# A helical minibinder for an actinomycete primase/polymerase domain

The target was a DNA primase/polymerase bifunctional N-terminal domain-containing protein from Actinomycetes, represented by this sequence: MTSARQWVRRDKKKRPVRADNGRWASVTNPESWCTYEEAKKSKRGAGLGFVLTADDDISCIDLDHCIHDGQLDPRAQKLIEGTPNKLFVEISQSGEGVHIWHTGGPGRGSRRRENGLLVERYSQGRYIAVTGKLLEV

The starting design was a minibinder of 71 residues: SAALRARIKRQTKEIKGKKAERYRVLKASLKSARENVGSGKLRRAAKRKARKNYELTSGLLQAALDYVLSQ

Computed backbone of the complex, before any changes:
Amino acid sequence: MTSARQWVRRDKKKRPVRADNGRWASVTNPESWCTYEEAKKSKRGAGLGFVLTADDDISCIDLDHCIHDGQLDPRAQKLIEGTPNKLFVEISQSGEGVHIWHTGGPGRGSRRRENGLLVERYSQGRYIAVTGKLLEV
Amino acid sequence: SAALRARIKRQTKEIKGKKAERYRVLKASLKSARENVGSGKLRRAAKRKARKNYELTSGLLQAALDYVLSQ
Repeated sequence: MTSARQWVRRDKKKRPVRADNGRWASVTNPESWCTYEEAKKSKRGAGLGFVLTADDDISCIDLDHCIHDGQLDPRAQKLIEGTPNKLFVEISQSGEGVHIWHTGGPGRGSRRRENGLLVERYSQGRYIAVTGKLLEV
Repeated sequence: SAALRARIKRQTKEIKGKKAERYRVLKASLKSARENVGSGKLRRAAKRKARKNYELTSGLLQAALDYVLSQ
């Protein structure tokens, strides 16, 4: 079930590292990636990362600065509600943003302001820190 | 005091209820992802891609489940 190899660890500076030895991983070098179970068991770095590729149907919307004093910005709530095929929404490592993990999205990435929020949409060629800190939506 | 202990017990129960709700949402998401795997008449490459997407989706949901259960 979890044999696909698109996982890495992240260090404290959010850089991707190999789960097996802690050396630098690369979003362009699949040999530096591992399975979820290997990343989970690894003591390298400080947390999990996921590499998005053109070959998968997985996308992530990264919203920065949308949690204020523990409250989700209403504009972010609206974007979350309007995102189809959501897997889950998590609070980012900083505690001030969210990641909206979803499938079926467009294949191109973007970074623009939408309704006053900086919205980054990623689908490939990017590594995203995975926190698992679910935001209830 | 007995009043303080009762308050703590209620708050502990409420926290566990919220974790259970998060768990149900994640399980529903995993079921939906599983149902998307390879249905219909797909080309060989598309079927392989759908299977890979199911495995990756399952890993992401498992990461979230593992975090919830560790709280």

Helix 2 of the binder lay across a hydrophobic patch formed by target W7, F50, I58, L87, F88 and W101. At one end it met the target's N-terminal residues, and at the other, target Y36 and K40. Helix 1 reached the target loop carrying L134 and E136. All structures and all effects of sequence changes were inferred by computation, and none was measured.

## The hydrophobic patch and its borders

The first variant, S29->V + L60->M, altered a serine that grazed target L87 and a leucine seated among target W7, F50, I58, F88 and W101. With the binder so modified, its predicted affinity fell far below that of the starting design, which remained the current lead. The complex could not be modelled reliably. Branched leucine may have fitted the patch better than flexible methionine, although neither change was tested alone.

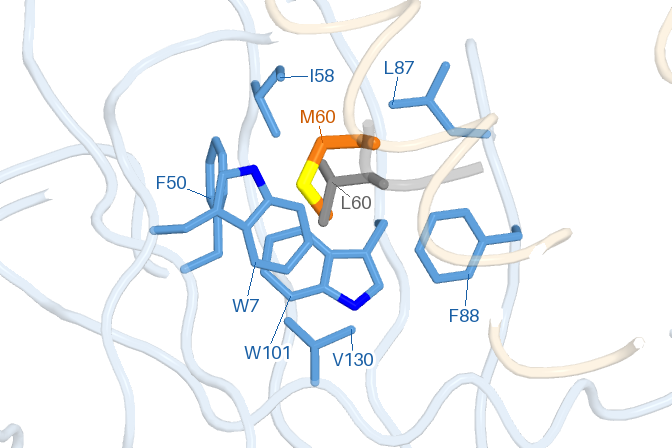
L60->M is shown among target W7, F50, I58, F88 and W101, with the old side chain gray, the new one orange and target residues blue. Only one of the repeated predictions is pictured each time, with dashes for its possible hydrogen bonds; the text goes by what most predictions agree on, which may be fewer bonds.

In R22->Q + S32->D, the arginine had rested against target L134 and E136, while the serine had no consistent partner. When the pair was introduced, the predicted complex was about as tight as before, and neither change was kept. Q22 retained target L134 but lost E136, and binder L60 lost target I58, suggesting that both lost contacts were dispensable.

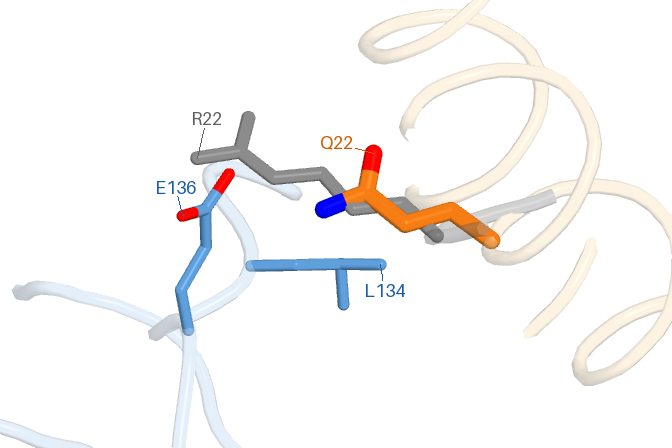
R22->Q is shown beside target L134 and E136.

Q62->Y replaced a glutamine that lay against target Y36. Against the current lead, it was predicted to make a far poorer binder, and no dependable placement emerged. The space beside target Y36 may have been too confined for another aromatic ring.

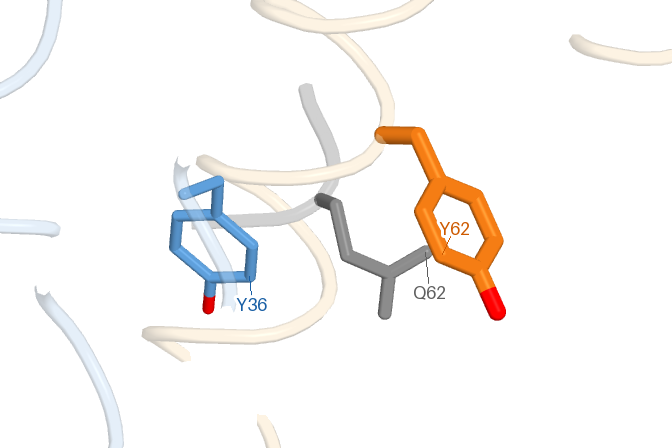
Q62->Y is shown next to target Y36.

G59->M + V68->M enlarged a glycine that skimmed target T2, W7 and Y36 and a valine that touched target L134. After these changes, the binder was expected to hold the target more loosely than the current lead did. Its position was uncertain. A side chain at 59 may have hindered the close approach of helix 2, though M68 could also have contributed.

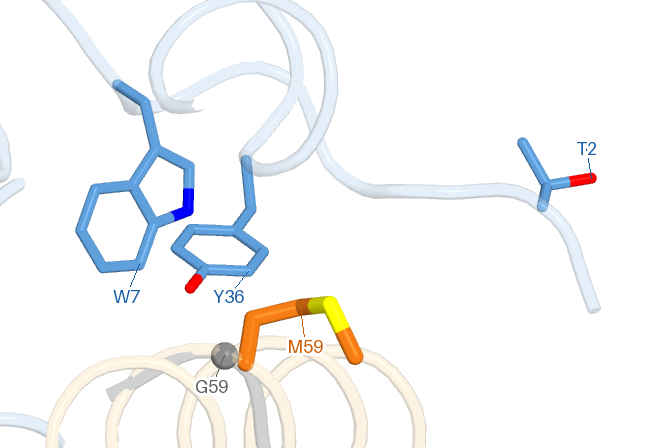
G59->M is shown with target T2, W7 and Y36.

L60->M + Q62->L changed both the leucine in the hydrophobic patch and the glutamine beside target Y36. The pair left the modelled hold looser than that of the current lead, with no trustworthy set of contacts. This again fitted a preference for leucine at 60, without separating it from the effect at 62.

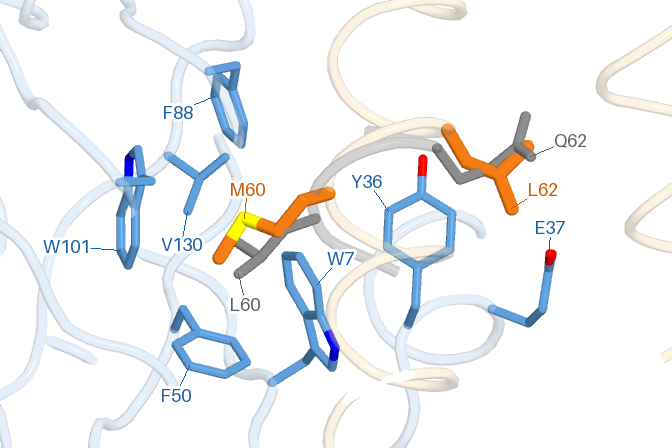
L60->M + Q62->L is shown with target W7, Y36, F50, F88 and W101.

## Helix 1 and the flanks of helix 2

Q11->E placed a negative charge on helix 1, where the glutamine had made no lasting contact with the target. Modified in this way, the binder held roughly steady in predicted affinity, and the change was not adopted. E11 also lacked a partner in this model, which probably explained the indifference.

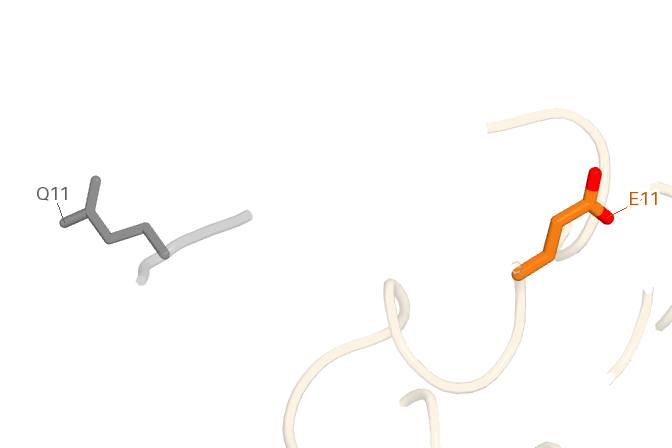
Q11->E is shown with the old binder laid onto the new pose and no target residue near enough to draw.

G59->L added a side chain where glycine had only brushed target T2, W7 and Y36. When it was introduced, the computed complex was weaker. L59 packed against target W7 and Y36, and binder K52 gained target D56. However, binder E55 lost its hydrogen bond to target S3, and binder R22 and L60 parted from target E136 and I58, respectively. The added bulk seemed to make local contacts at the expense of the wider fit.

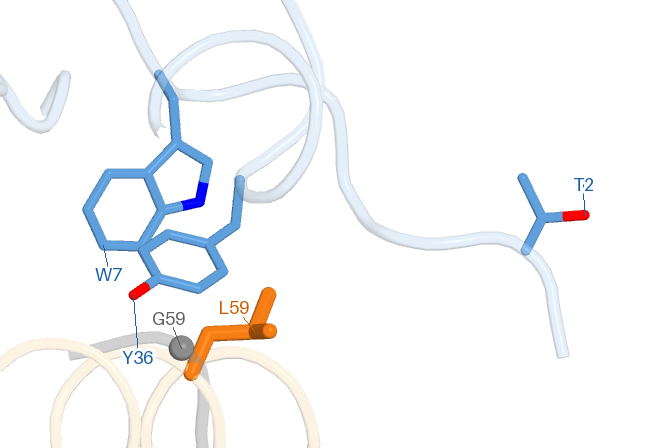
G59->L is shown with target T2, W7 and Y36.

S32->D + E55->T changed a serine outside the interface and a glutamate hydrogen-bonded to target S3 and the backbone of target A4. Relative to the current lead, the result was predicted to be a poorer binder, and its placement was unresolved. Since S32->D had been tolerated alongside R22->Q, suspicion fell on position 55.

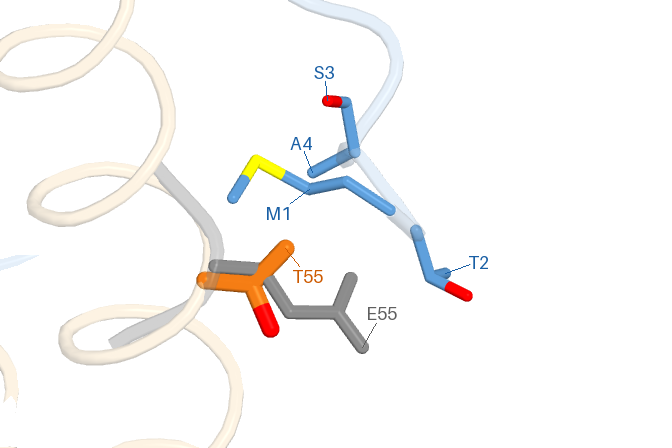
E55->T is shown beside target M1, T2, S3 and A4.

Q62->F put a phenyl ring in place of the glutamine adjoining target Y36. After this change, the binder was predicted to hold on far more loosely than the current lead, and no reliable arrangement was found. The agreement with tyrosine suggested that the difficulty lay in the bulky ring the two residues share.

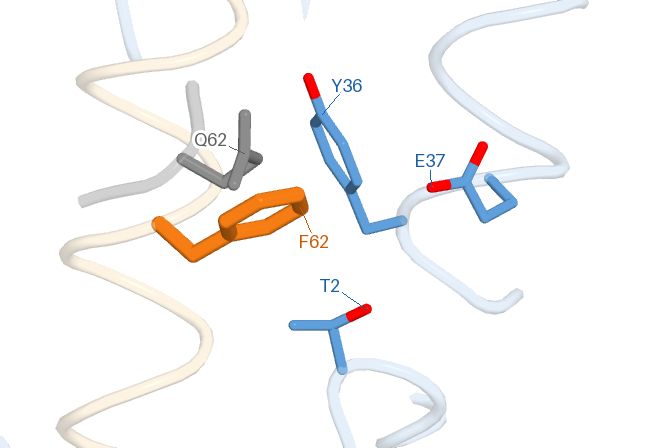
Q62->F is shown with target T2, Y36 and E37.

## The target's N-terminus and acidic loop

E55->T alone shortened the residue that bonded to target S3 and the A4 backbone. It left the predicted hold looser than that of the current lead. T55 rested against target A4 but made neither hydrogen bond, and binder L60 lost target I58. Threonine was probably too short to maintain the polar links of this arrangement.

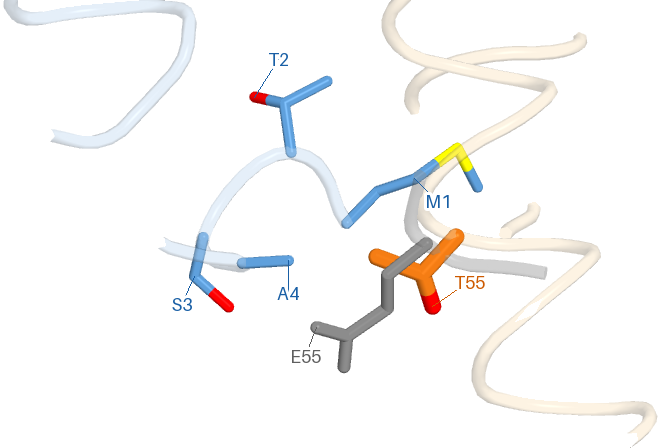
E55->T is shown against target M1, T2, S3 and A4.

E21->N + K52->I replaced a glutamate at the fringe of target E136 and a lysine hydrogen-bonded to target Q6. Through these changes, the binder's computed affinity fell. N21 packed against target E136 and formed a hydrogen bond with it, whereas I52 merely grazed target A4. Losing the bond to target Q6, which an isoleucine side chain cannot make, may have outweighed the gain.

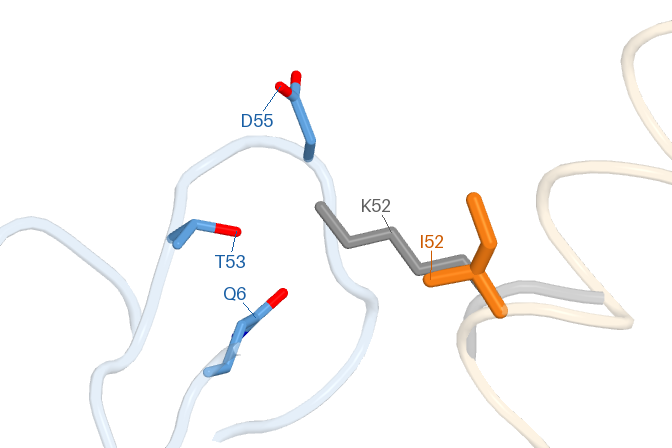
K52->I is shown with target Q6, T53 and D55.

N53->F replaced an asparagine that lay against target D57 and bonded to its backbone. When it was introduced, the predicted complex was tighter, and this variant became the current lead. F53 made only glancing contact with target T103, too little to explain the gain. Elsewhere, binder R22 gained a hydrogen bond to the backbone of target L135, and binder L26 left target L134. Binder E55 traded its earlier hydrogen bonds for packing and a backbone-to-backbone bond with target A4. The benefit may have come from this broader resettling.

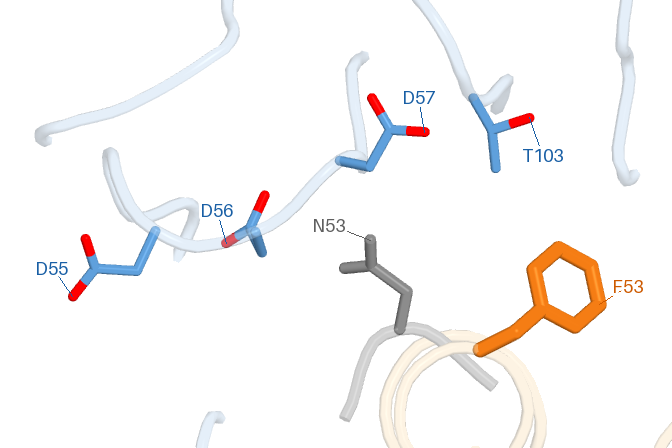
N53->F is shown with target D55, D56, D57 and T103.

With F53 in place, K52->R + Y54->M altered a lysine that now just reached target D55 and a tyrosine resting on target M1. Against the current lead, the pair was predicted to yield a far poorer binder, with no clear bound position. Either the larger charged group at 52 or the loss of the ring at 54 could have been responsible.

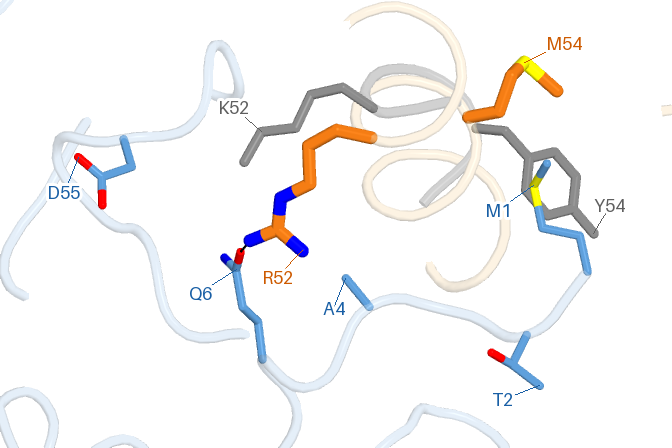
K52->R + Y54->M is shown with target M1, T2, A4, Q6 and D55.

## The outer rim of the interface

R22->A + D66->K changed residues on both helices. R22 had touched target L134 and E136 and bonded to the L135 backbone, while D66 had a hydrogen bond to target Y36 and a salt bridge to target K40. After the changes, the binder was expected to hold on far more loosely than the current lead, and its contacts could not be assigned. Repulsion between binder K66 and target K40 was a plausible cause, though truncating R22 may have added to the loss.

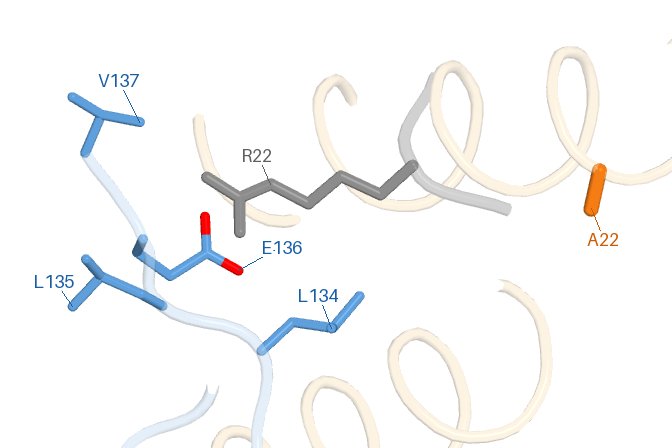
R22->A is shown near target L134, L135, E136 and V137, with the variant laid onto the earlier design's pose.

S58->M lengthened a residue in marginal contact with target S3. It left the modelled hold looser than that of the current lead. M58 scarcely reached target T2, and binder R22 lost target L134, L135 and E136. New contacts from binder Y23, K52 and F53 to target L134, Q6 and T103, respectively, apparently did not compensate. The contacts at 58 itself offered no explanation.

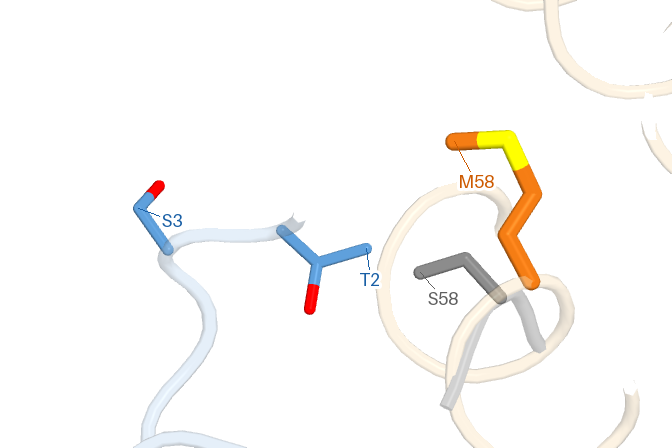
S58->M is shown beside target T2 and S3.

Q11->E + L42->E put a glutamate on each helix, replacing residues that had no persistent target contact. With this modification, predicted affinity rose sharply, and the variant became the current lead. Binder E11 and I15 now packed against target L134, and binder R7 formed a salt bridge with target E136. Binder R22 left that loop for target L87, while E42 remained without a target partner. Helix 1 thus appeared to have shifted, pairing complementary charges and covering a hydrophobic side chain. Q11->E alone had made little difference to the starting design, so the gain may have depended on E42, on the F53 background, or on both.

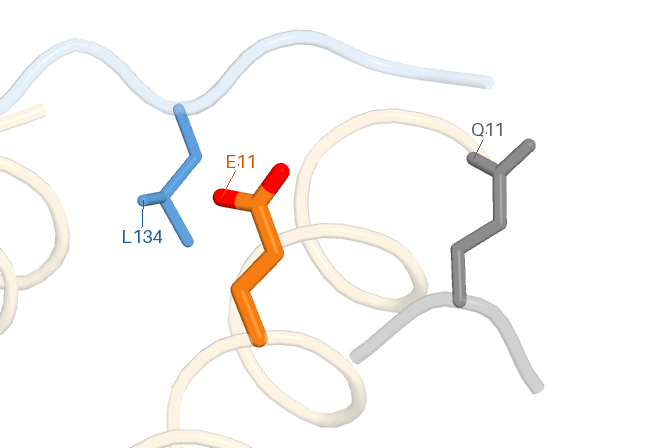
Q11->E is shown beside target L134, with the old binder laid onto the new pose.

On this background, R22->Q + E55->T changed an arginine lying against target L87 and a glutamate that touched target S3 and bonded to the A4 backbone. When the pair was introduced, the predicted complex was essentially no different in strength, and the current lead stood. Q22 kept target L87, and T55 rested on target A4. Threonine may have cost less here because E55 no longer had a hydrogen bond to target S3 to lose.

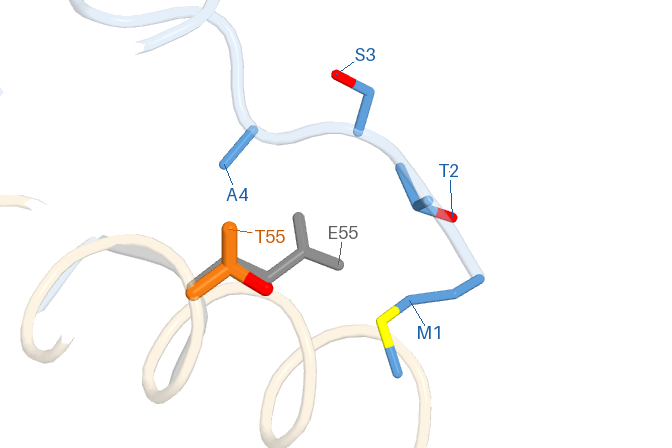
E55->T is shown with target M1, T2, S3 and A4.

E55->T + S58->I changed the same glutamate beside target S3 and A4, together with a serine that now had no regular target contact. Against the current lead, the binder was predicted to be about unchanged, and the pair was not kept. T55 packed against target M1 and A4, perhaps offsetting the lost hydrogen bond, while I58 stayed out of the interface.

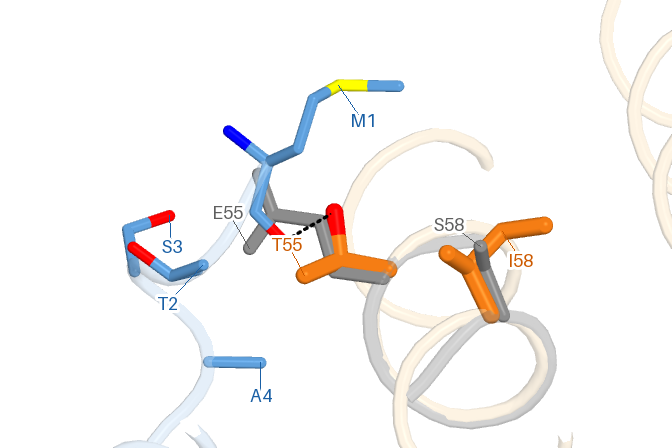
E55->T + S58->I is shown with target M1, T2, S3 and A4.

## The interface as a whole

The best design carried Q11->E + L42->E + N53->F and was predicted to bind far better than the starting design, through a confidently modelled interface. Its sequence was: SAALRARIKRETKEIKGKKAERYRVLKASLKSARENVGSGKERRAAKRKARKFYELTSGLLQAALDYVLSQ

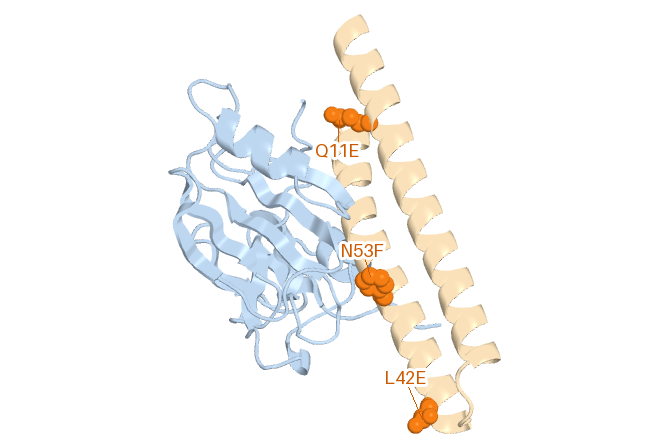
The whole final complex is shown with the target pale blue, the binder pale orange and the side chains that differ from the start as orange spheres.

The predictions favored a largely hydrophobic face on helix 2, with binder L56, T57, L60, L61 and A64 covering the central patch. They preferred phenylalanine to asparagine at 53, where the ring finally lay against target D56, D57, I58 and T103. Polar side chains secured the borders: binder K52 bonded to target Q6, and acidic D66 engaged target Y36 and K40. Glutamate at 55 was preferred in the starting design, although threonine was tolerated in paired changes to the final one.

On helix 1, the favored arrangement set basic R7 against target E136, E11 and I15 against target L134, and K18 against the backbone of target K86. It appeared when glutamates at 11 and 42 were introduced together, whereas position 22 accepted arginine or glutamine.

The predictions disfavored aromatic rings in place of Q62, bulk in place of G59, and methionine at 58. Less certainly, because these changes came only in pairs, they also disfavored methionine at 60, replacement of K52 or Y54, and a positive charge at 66.